# Design review: a minibinder against a gammaproteobacterial guanylate cyclase

The target is a guanylate cyclase from Gammaproteobacteria.

Target sequence: MQGSIYTAFSDMIVEQMGMEQWNELIEQTKPPSHGIYTSGEQYQDSELINMVKALSIKTGIEIDQLIEKFGRYLFKKLYDTSPVDISTIDSLKSFLLAIDNLIHVEVKRLHPKAYLPTFEYETVDDNTLIMYYSSKRKLCHVSIGLIFGAADKFNEKVSIEHPECMHHGASRCKLVVTFEGQNE

Starting binder: SRAKERALEALFDAFIERLVDIFERGRAGEDNRRIDRDFMDLDDDIEDAIQELERDAKENPGNRELDERWVKRFRELQQVAAVMYIAHLLW

Co-folded model of the target and the binder:
């Protein structure tokens, strides 16, 4: 994964648990990077996975929950450092649907063979979106976290069920996103 | 006008071409610092196009409807570019 992912993870650990906890994770896991990550460099996924495993053992928090927490932090981090402005988008649901529509219609029109992240969705009712996706890296729990992070930016509450997962033999991930209204 | 809308369509398609090129070069293992810069430059260029349309909508009320429709389209493209940047970081 890209070095900025690891820098974001380090920032999260330092902000939420302190520098000593970060140093301890590095000592315990002994990553090839030595915990020094440079934006623009690429690092092995195992460095992150091993740190999350060690943190899971120490805290008793499940690995998948820690990855979701990281995805939520990651969205905020990337949004705050990006000039992307969502103030003209009405809702989280509209945001998610607009991304799929533009990729499906406009990008595929010009590049019909491009391998891109794709979403398929079905609407159950006004408050529920079912999302299907697949990717080579199978980052279901990061994706769940990213959706929660986006919800935070819209000041909305969501719940996400994950009934089908590529990590458990499914051909794609199925996410059931329930939009629970706007935070006051 | 019809000619302005055709020019905006061409610009929109050119931004999509750049976005796909940057993403595919990143997947092919091109230097990530260059890929990151190219994503940021694309975002800046889309923002510049939006700001020009917003200025034109204020200065030329006859163009406002067209300009506002295309501001919305360029904003949506800008958001897709941000999502593809995140996908690149995780790829």

All structures and binding outcomes described here are computed predictions, not measurements.

## Helix 3 beside target Thr88, Leu102 and Glu106

The first candidate swaps Arg75→Leu in binder helix 3, where the arginine only grazes target Thr88. With this swap, the predicted association seems to hold. Leu75 rests against Thr88, but that contact apparently adds little. The starting binder remains the template, the best design so far, from which each candidate is made and against which it is judged.

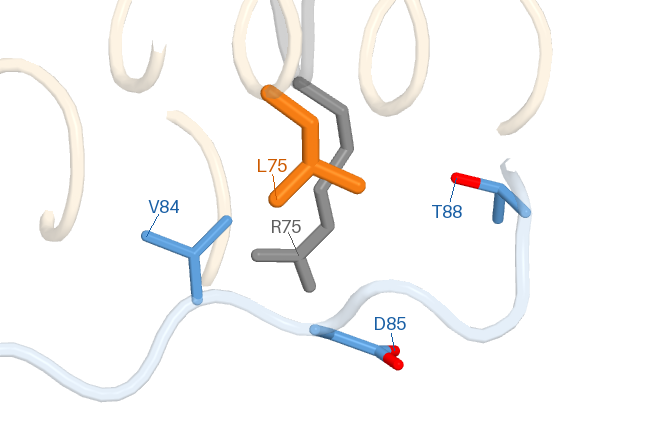
Arg75→Leu, with the old side chain in gray, the new one in orange, and target Val84, Asp85 and Thr88 in blue. Only one of the repeated predictions is pictured each time, with dashes for its possible hydrogen bonds; some don't hold up in repeat predictions, and the text doesn't count them.

Leu77→Phe enlarges a binder residue lying against target Leu102. Predicted affinity stays put, and so does the template. The ring meets the same leucine, suggesting that either hydrophobic side chain serves here.

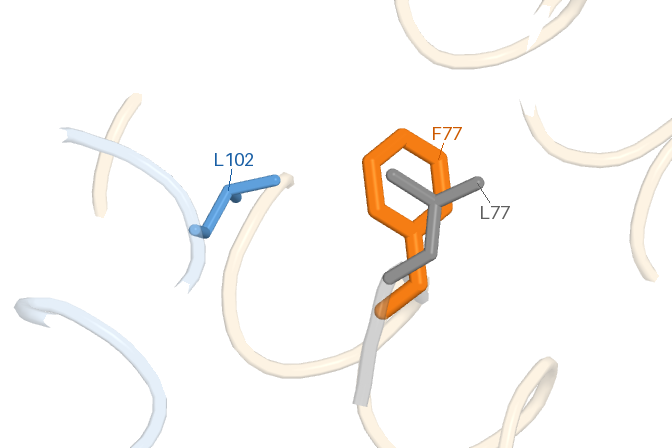
Binder Leu77→Phe beside target Leu102.

Arg73→Lys changes the binder's salt-bridge partner for target Glu106. The variant does essentially nothing to modelled binding and is not kept. Lysine forms the same bridge, so this pairing probably does not need arginine's particular shape.

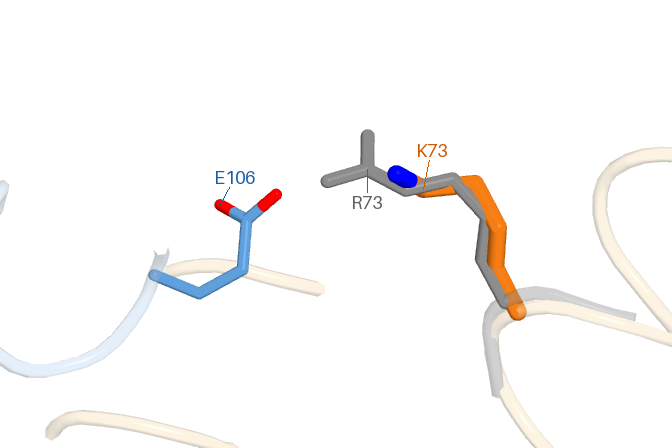
Binder Arg73→Lys with target Glu106.

## Helix 1 along the target's His111 and Tyr115 loop

Arg27→Glu reverses the charge of a binder residue that leans on target Tyr115 and hydrogen-bonds to its backbone. After the swap, the binder is expected to hold on about as tightly as the template, which is retained. Glu27 loses the bond and only brushes Tyr115, so the original contact may be worth little, or be offset by a new one between binder Trp91 and target Ser135.

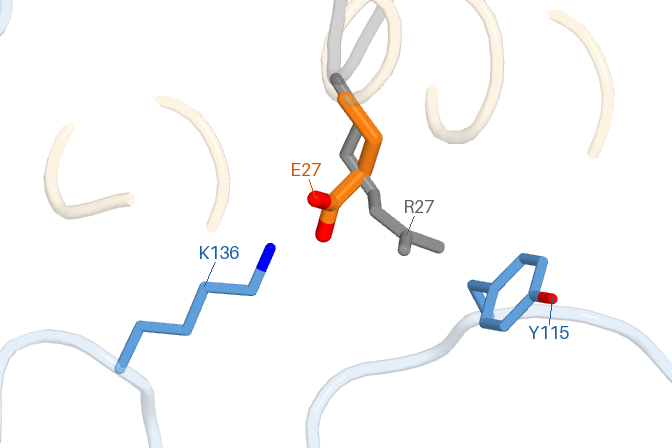
Binder Arg27→Glu with target Tyr115 and Lys136.

Glu17→Ser shortens a binder side chain that both lies against target His111 and hydrogen-bonds to it. The computed verdict is an improved binder, and Ser17 enters the template. Serine keeps the hydrogen bond without the packing, while binder Met84 gains contact with target Pro117. A short, neutral group may make the bond at a lower cost in lost flexibility and displaced water.

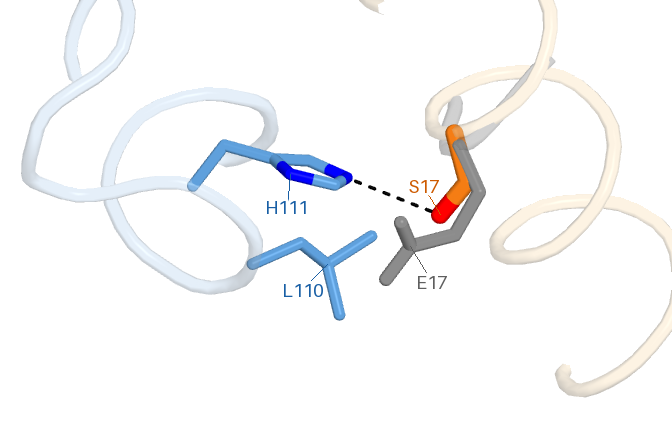
Binder Glu17→Ser with target Leu110 and His111.

## The target's Ile99 to Leu110 stretch and its N-terminus

Val80→Tyr puts a large ring where the binder's valine sits against target Ile99, Leu102 and Ile103. With tyrosine, the modelled association seems unchanged, and valine stays. Tyr80 keeps target Ile99 and Ile103, reaches Val107 and hydrogen-bonds to His104, but both it and binder Leu77 lose target Leu102. The gains and losses plausibly cancel.

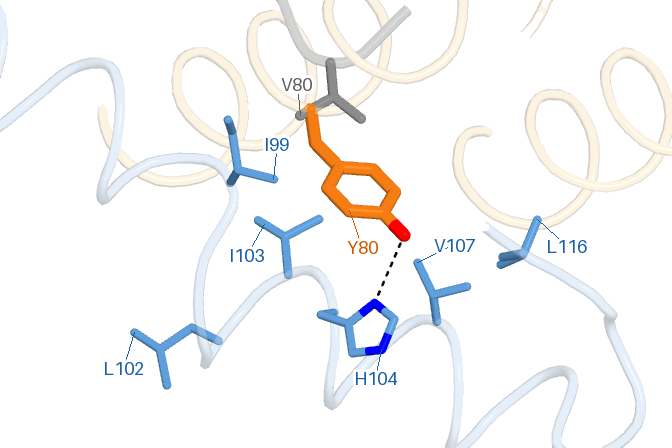
Binder Val80→Tyr among target Ile99, Leu102, Ile103, His104, Val107 and Leu116.

Leu89→Val trims a residue near the end of binder helix 3 that touches target Gln2, Ser4, Ile5 and Leu78 and shares a backbone hydrogen bond with Gln2. Affinity is predicted to decrease, so the template keeps leucine. Valine reaches only Gln2 and Ile5, and the backbone bond disappears. It is probably too short for this site, and its branching next to the backbone also suits a helix less well.

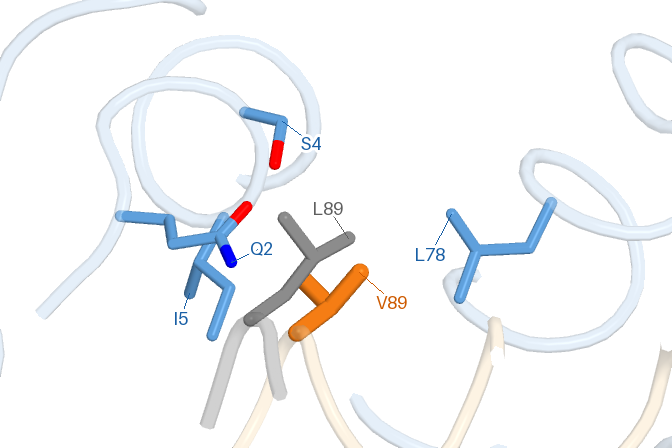
Binder Leu89→Val with target Gln2, Ser4, Ile5 and Leu78.

Asp13→Trp replaces an acid in binder helix 1 that forms a salt bridge with target Arg109 and touches Leu110. This variant sharply reduces predicted binding and is dropped. The binder can no longer be placed reliably on the target, so there are no new contacts to interpret. The lost charge pair, the added bulk or both could be responsible.

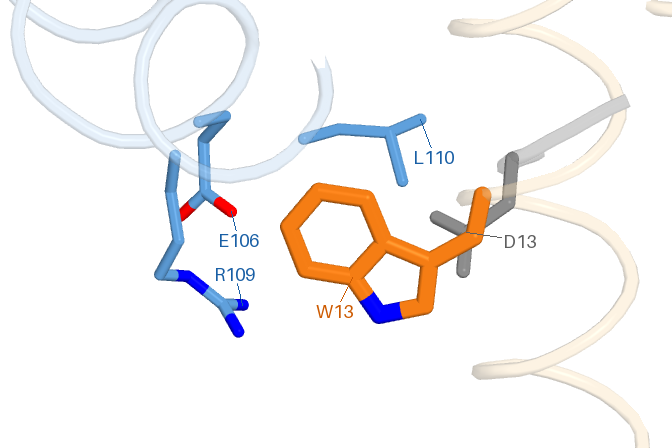
Binder Asp13→Trp with target Glu106, Arg109 and Leu110.

## The target surface from Phe75 to Val84

Ala82→Phe enlarges a residue in binder helix 3 that makes only glancing contact with target Tyr79 and Ser82. After the swap, the binder is predicted to hold on far more tightly, and this candidate becomes the template. The ring settles against target Phe75, Leu78, Tyr79, Ser82 and Val84. It appears to fill a largely hydrophobic hollow that alanine's methyl group leaves empty.

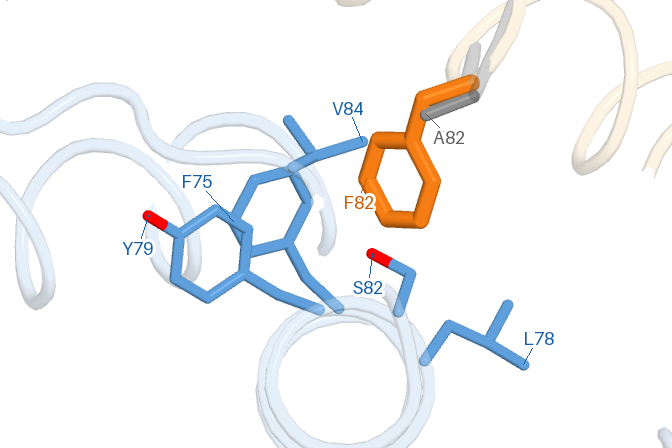
Binder Ala82→Phe among target Phe75, Leu78, Tyr79, Ser82 and Val84.

Phe82→Gln exchanges that ring, with its contacts across the hollow, for a flexible polar side chain. The computed verdict is a severely impaired binder, and Phe82 stays. Glutamine merely skims target Leu78, Tyr79 and Ser82, and binder His88 and Leu89 lose their hydrogen bonds to target Gln2. Taken with alanine, this suggests that the site needs broad nonpolar surface, and that length alone is not enough.

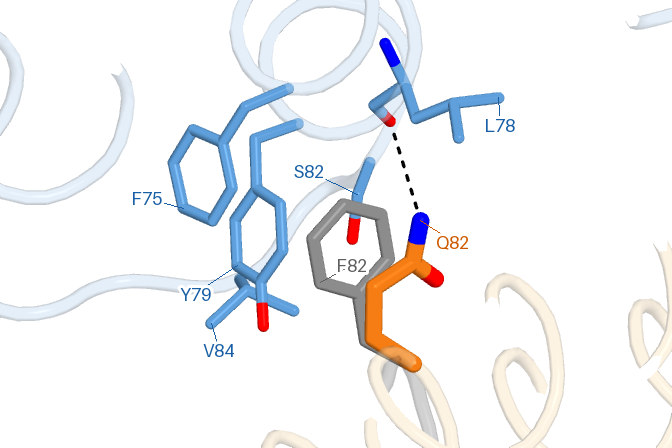
Binder Phe82→Gln among target Phe75, Leu78, Tyr79, Ser82 and Val84.

## Helix 3 near target Phe95 and Ala98

Glu76→Gly removes a binder side chain that rests on target Ala98. With glycine, the predicted association seems to improve, and the swap is carried forward. Gly76 scarcely reaches target Leu102, and binder Met84 loses target Leu116, so the contacts do not explain the gain. Removing a charge from beside a nonpolar surface might outweigh glycine's usual cost to a helix.

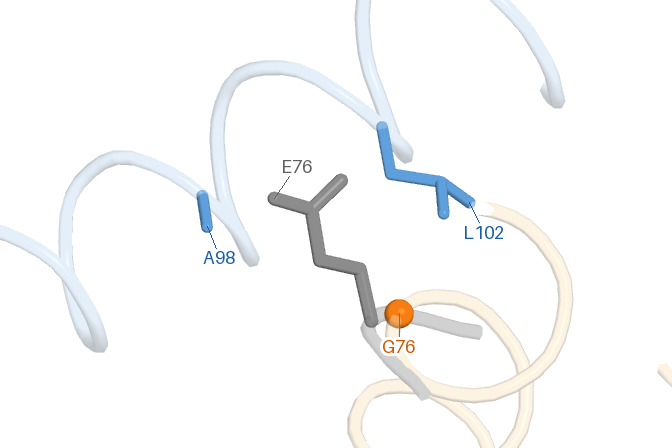
Binder Glu76→Gly with target Ala98 and Leu102.

Gln79→Ala cuts back a binder residue that touches target Val84, Ile86 and Phe95 and hydrogen-bonds to the backbone of Asp85. Affinity is expected to stay where it is, and the template is unchanged. Alanine retains only Phe95. The glutamine's bond may do little more than replace one to water, though contacts also shift along binder helix 1.

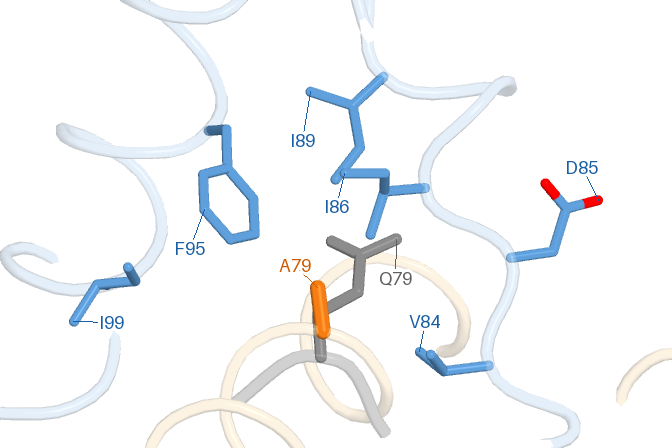
Binder Gln79→Ala with target Val84, Asp85, Ile86, Ile89, Phe95 and Ile99.

## Helix 2 beside target Gln2 and Pro83

The next candidate combines Asp36→Asn and Asp43→Met in binder helix 2. Asp36 lies just within reach of target Gln2, Ser39 and Gly40, while Asp43 sits against target Pro83. Together the swaps improve modelled binding, and both join the template. Asn36 hydrogen-bonds to Gln2, and Met43 keeps the contact with Pro83. The new bond, a more hydrophobic partner for the proline or the reduced negative charge could each help, but neither swap is tested alone.

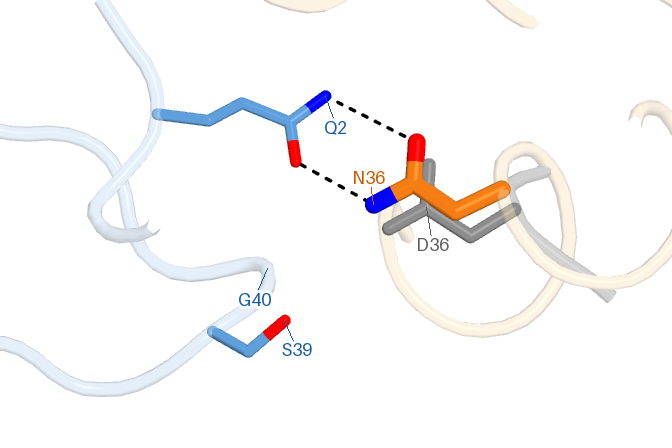
Binder Asp36→Asn with target Gln2, Ser39 and Gly40.

## The target surface from Ala98 to Pro117

Arg27→Leu comes with Met84→Leu. In the current template, binder Arg27 only grazes target Pro117, and binder Met84 lies against target Leu116 and Pro117. After both swaps, the predicted grip is about as tight as the template's, and neither is kept. Leu27 meets target Tyr115, while Leu84 keeps Pro117 and loses Leu116, which may amount to an even trade.

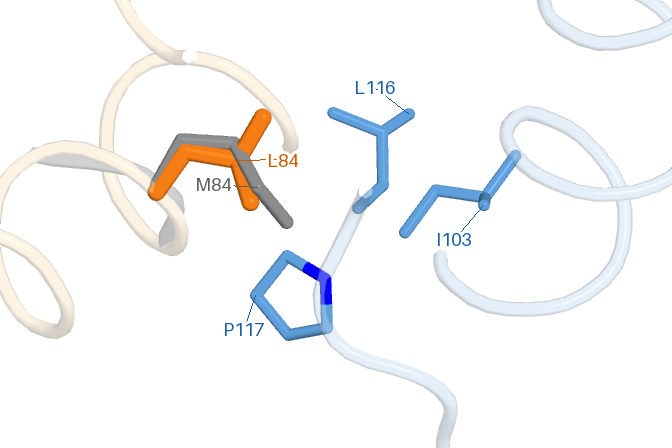
Binder Met84→Leu with target Ile103, Leu116 and Pro117.

Val80→Lys is paired with Met84→Phe, changing the binder's contacts with target Ile99, Leu102 and Ile103 and with target Leu116 and Pro117, respectively. The predicted verdict is a much weaker binder, and the template stands. Lys80 leaves both isoleucines, touching target Ala98 and Leu102 and hydrogen-bonding to Asn101. Phe84 keeps methionine's partners and spreads onto those the valine had. A charge on this hydrophobic surface is a plausible cause, but crowding by the ring cannot be excluded.

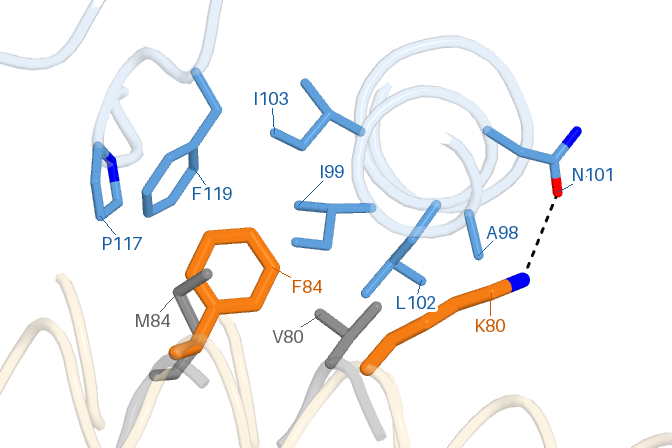
Binder Val80→Lys and Met84→Phe with target Ala98, Ile99, Asn101, Leu102, Ile103, Pro117 and Phe119.

## Helix 3 at the target's N-terminus and at Ile99

Leu89→Glu places an acid where the binder's leucine touches target Gln2, Ile5 and Leu78 and bonds to the Gln2 backbone. With glutamate, the modelled association seems to deteriorate, so leucine stays. Glu89 keeps Gln2 and Ile5 and hydrogen-bonds to target Ser4, but gives up Leu78 and the backbone bond. Valine loses those same interactions, suggesting that they matter and that a new polar contact does not repay them.

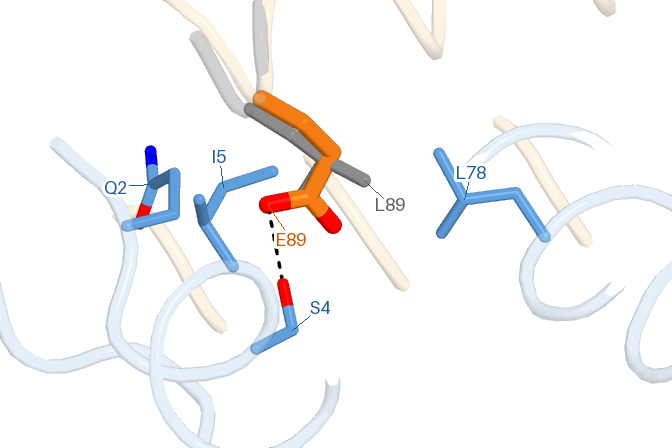
Binder Leu89→Glu with target Gln2, Ser4, Ile5 and Leu78.

Val80→Asp and Leu89→Val together alter the binder residue facing target Ile99, Leu102 and Ile103 and the one facing target Gln2, Ile5 and Leu78. Predicted affinity falls steeply, and the pair is discarded. Asp80 retains only Leu102, and Val89 only Ile5, without the backbone bond. Leu89→Val alone is less damaging on an earlier template, so the aspartate probably adds to the loss by bringing charge onto a nonpolar surface.

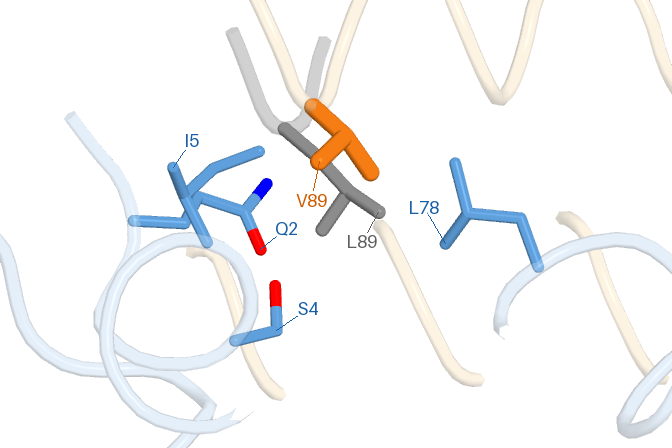
Binder Leu89→Val, from the paired swap, with target Gln2, Ser4, Ile5 and Leu78.

## The whole interface

The best design carries Glu17→Ser, Asp36→Asn, Asp43→Met, Glu76→Gly and Ala82→Phe. It is predicted to bind far better than the starting binder, and its interface is modelled with confidence.

Final binder: SRAKERALEALFDAFISRLVDIFERGRAGEDNRRINRDFMDLMDDIEDAIQELERDAKENPGNRELDERWVKRFRGLQQVAFVMYIAHLLW

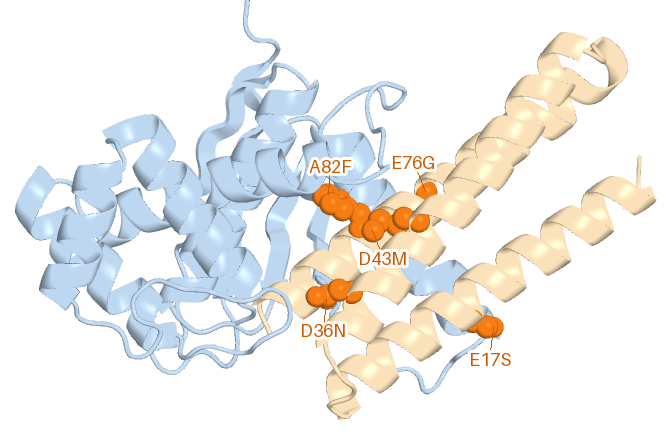
The final complex, with the target in pale blue, the binder in pale orange and the side chains that differ from the start as orange spheres.

The predictions favor a binder whose helix 3 carries the interface through hydrophobic side chains. The clearest preference is for a large nonpolar ring at binder position 82, against target Phe75, Leu78 and Tyr79, where phenylalanine far outranks alanine and glutamine. Binder position 89 favors leucine, which spans target Ile5 and Leu78. Binder position 80 accepts valine or tyrosine against target Ile99 and Ile103.

Around this core, the favored binder keeps Asp13 opposite target Arg109 and a small hydrogen-bonding residue at 17 for target His111. It also has glycine at 76, for uncertain reasons, and the neutral pair Asn36 and Met43 on helix 2. Binder positions 27, 73, 75, 77 and 79 tolerate the swaps tried, with no predicted gain.

The predictions argue against a small or polar residue at binder position 82, valine or glutamate at 89, and tryptophan at 13. They also caution against either charge at 80, although that evidence comes only from paired swaps.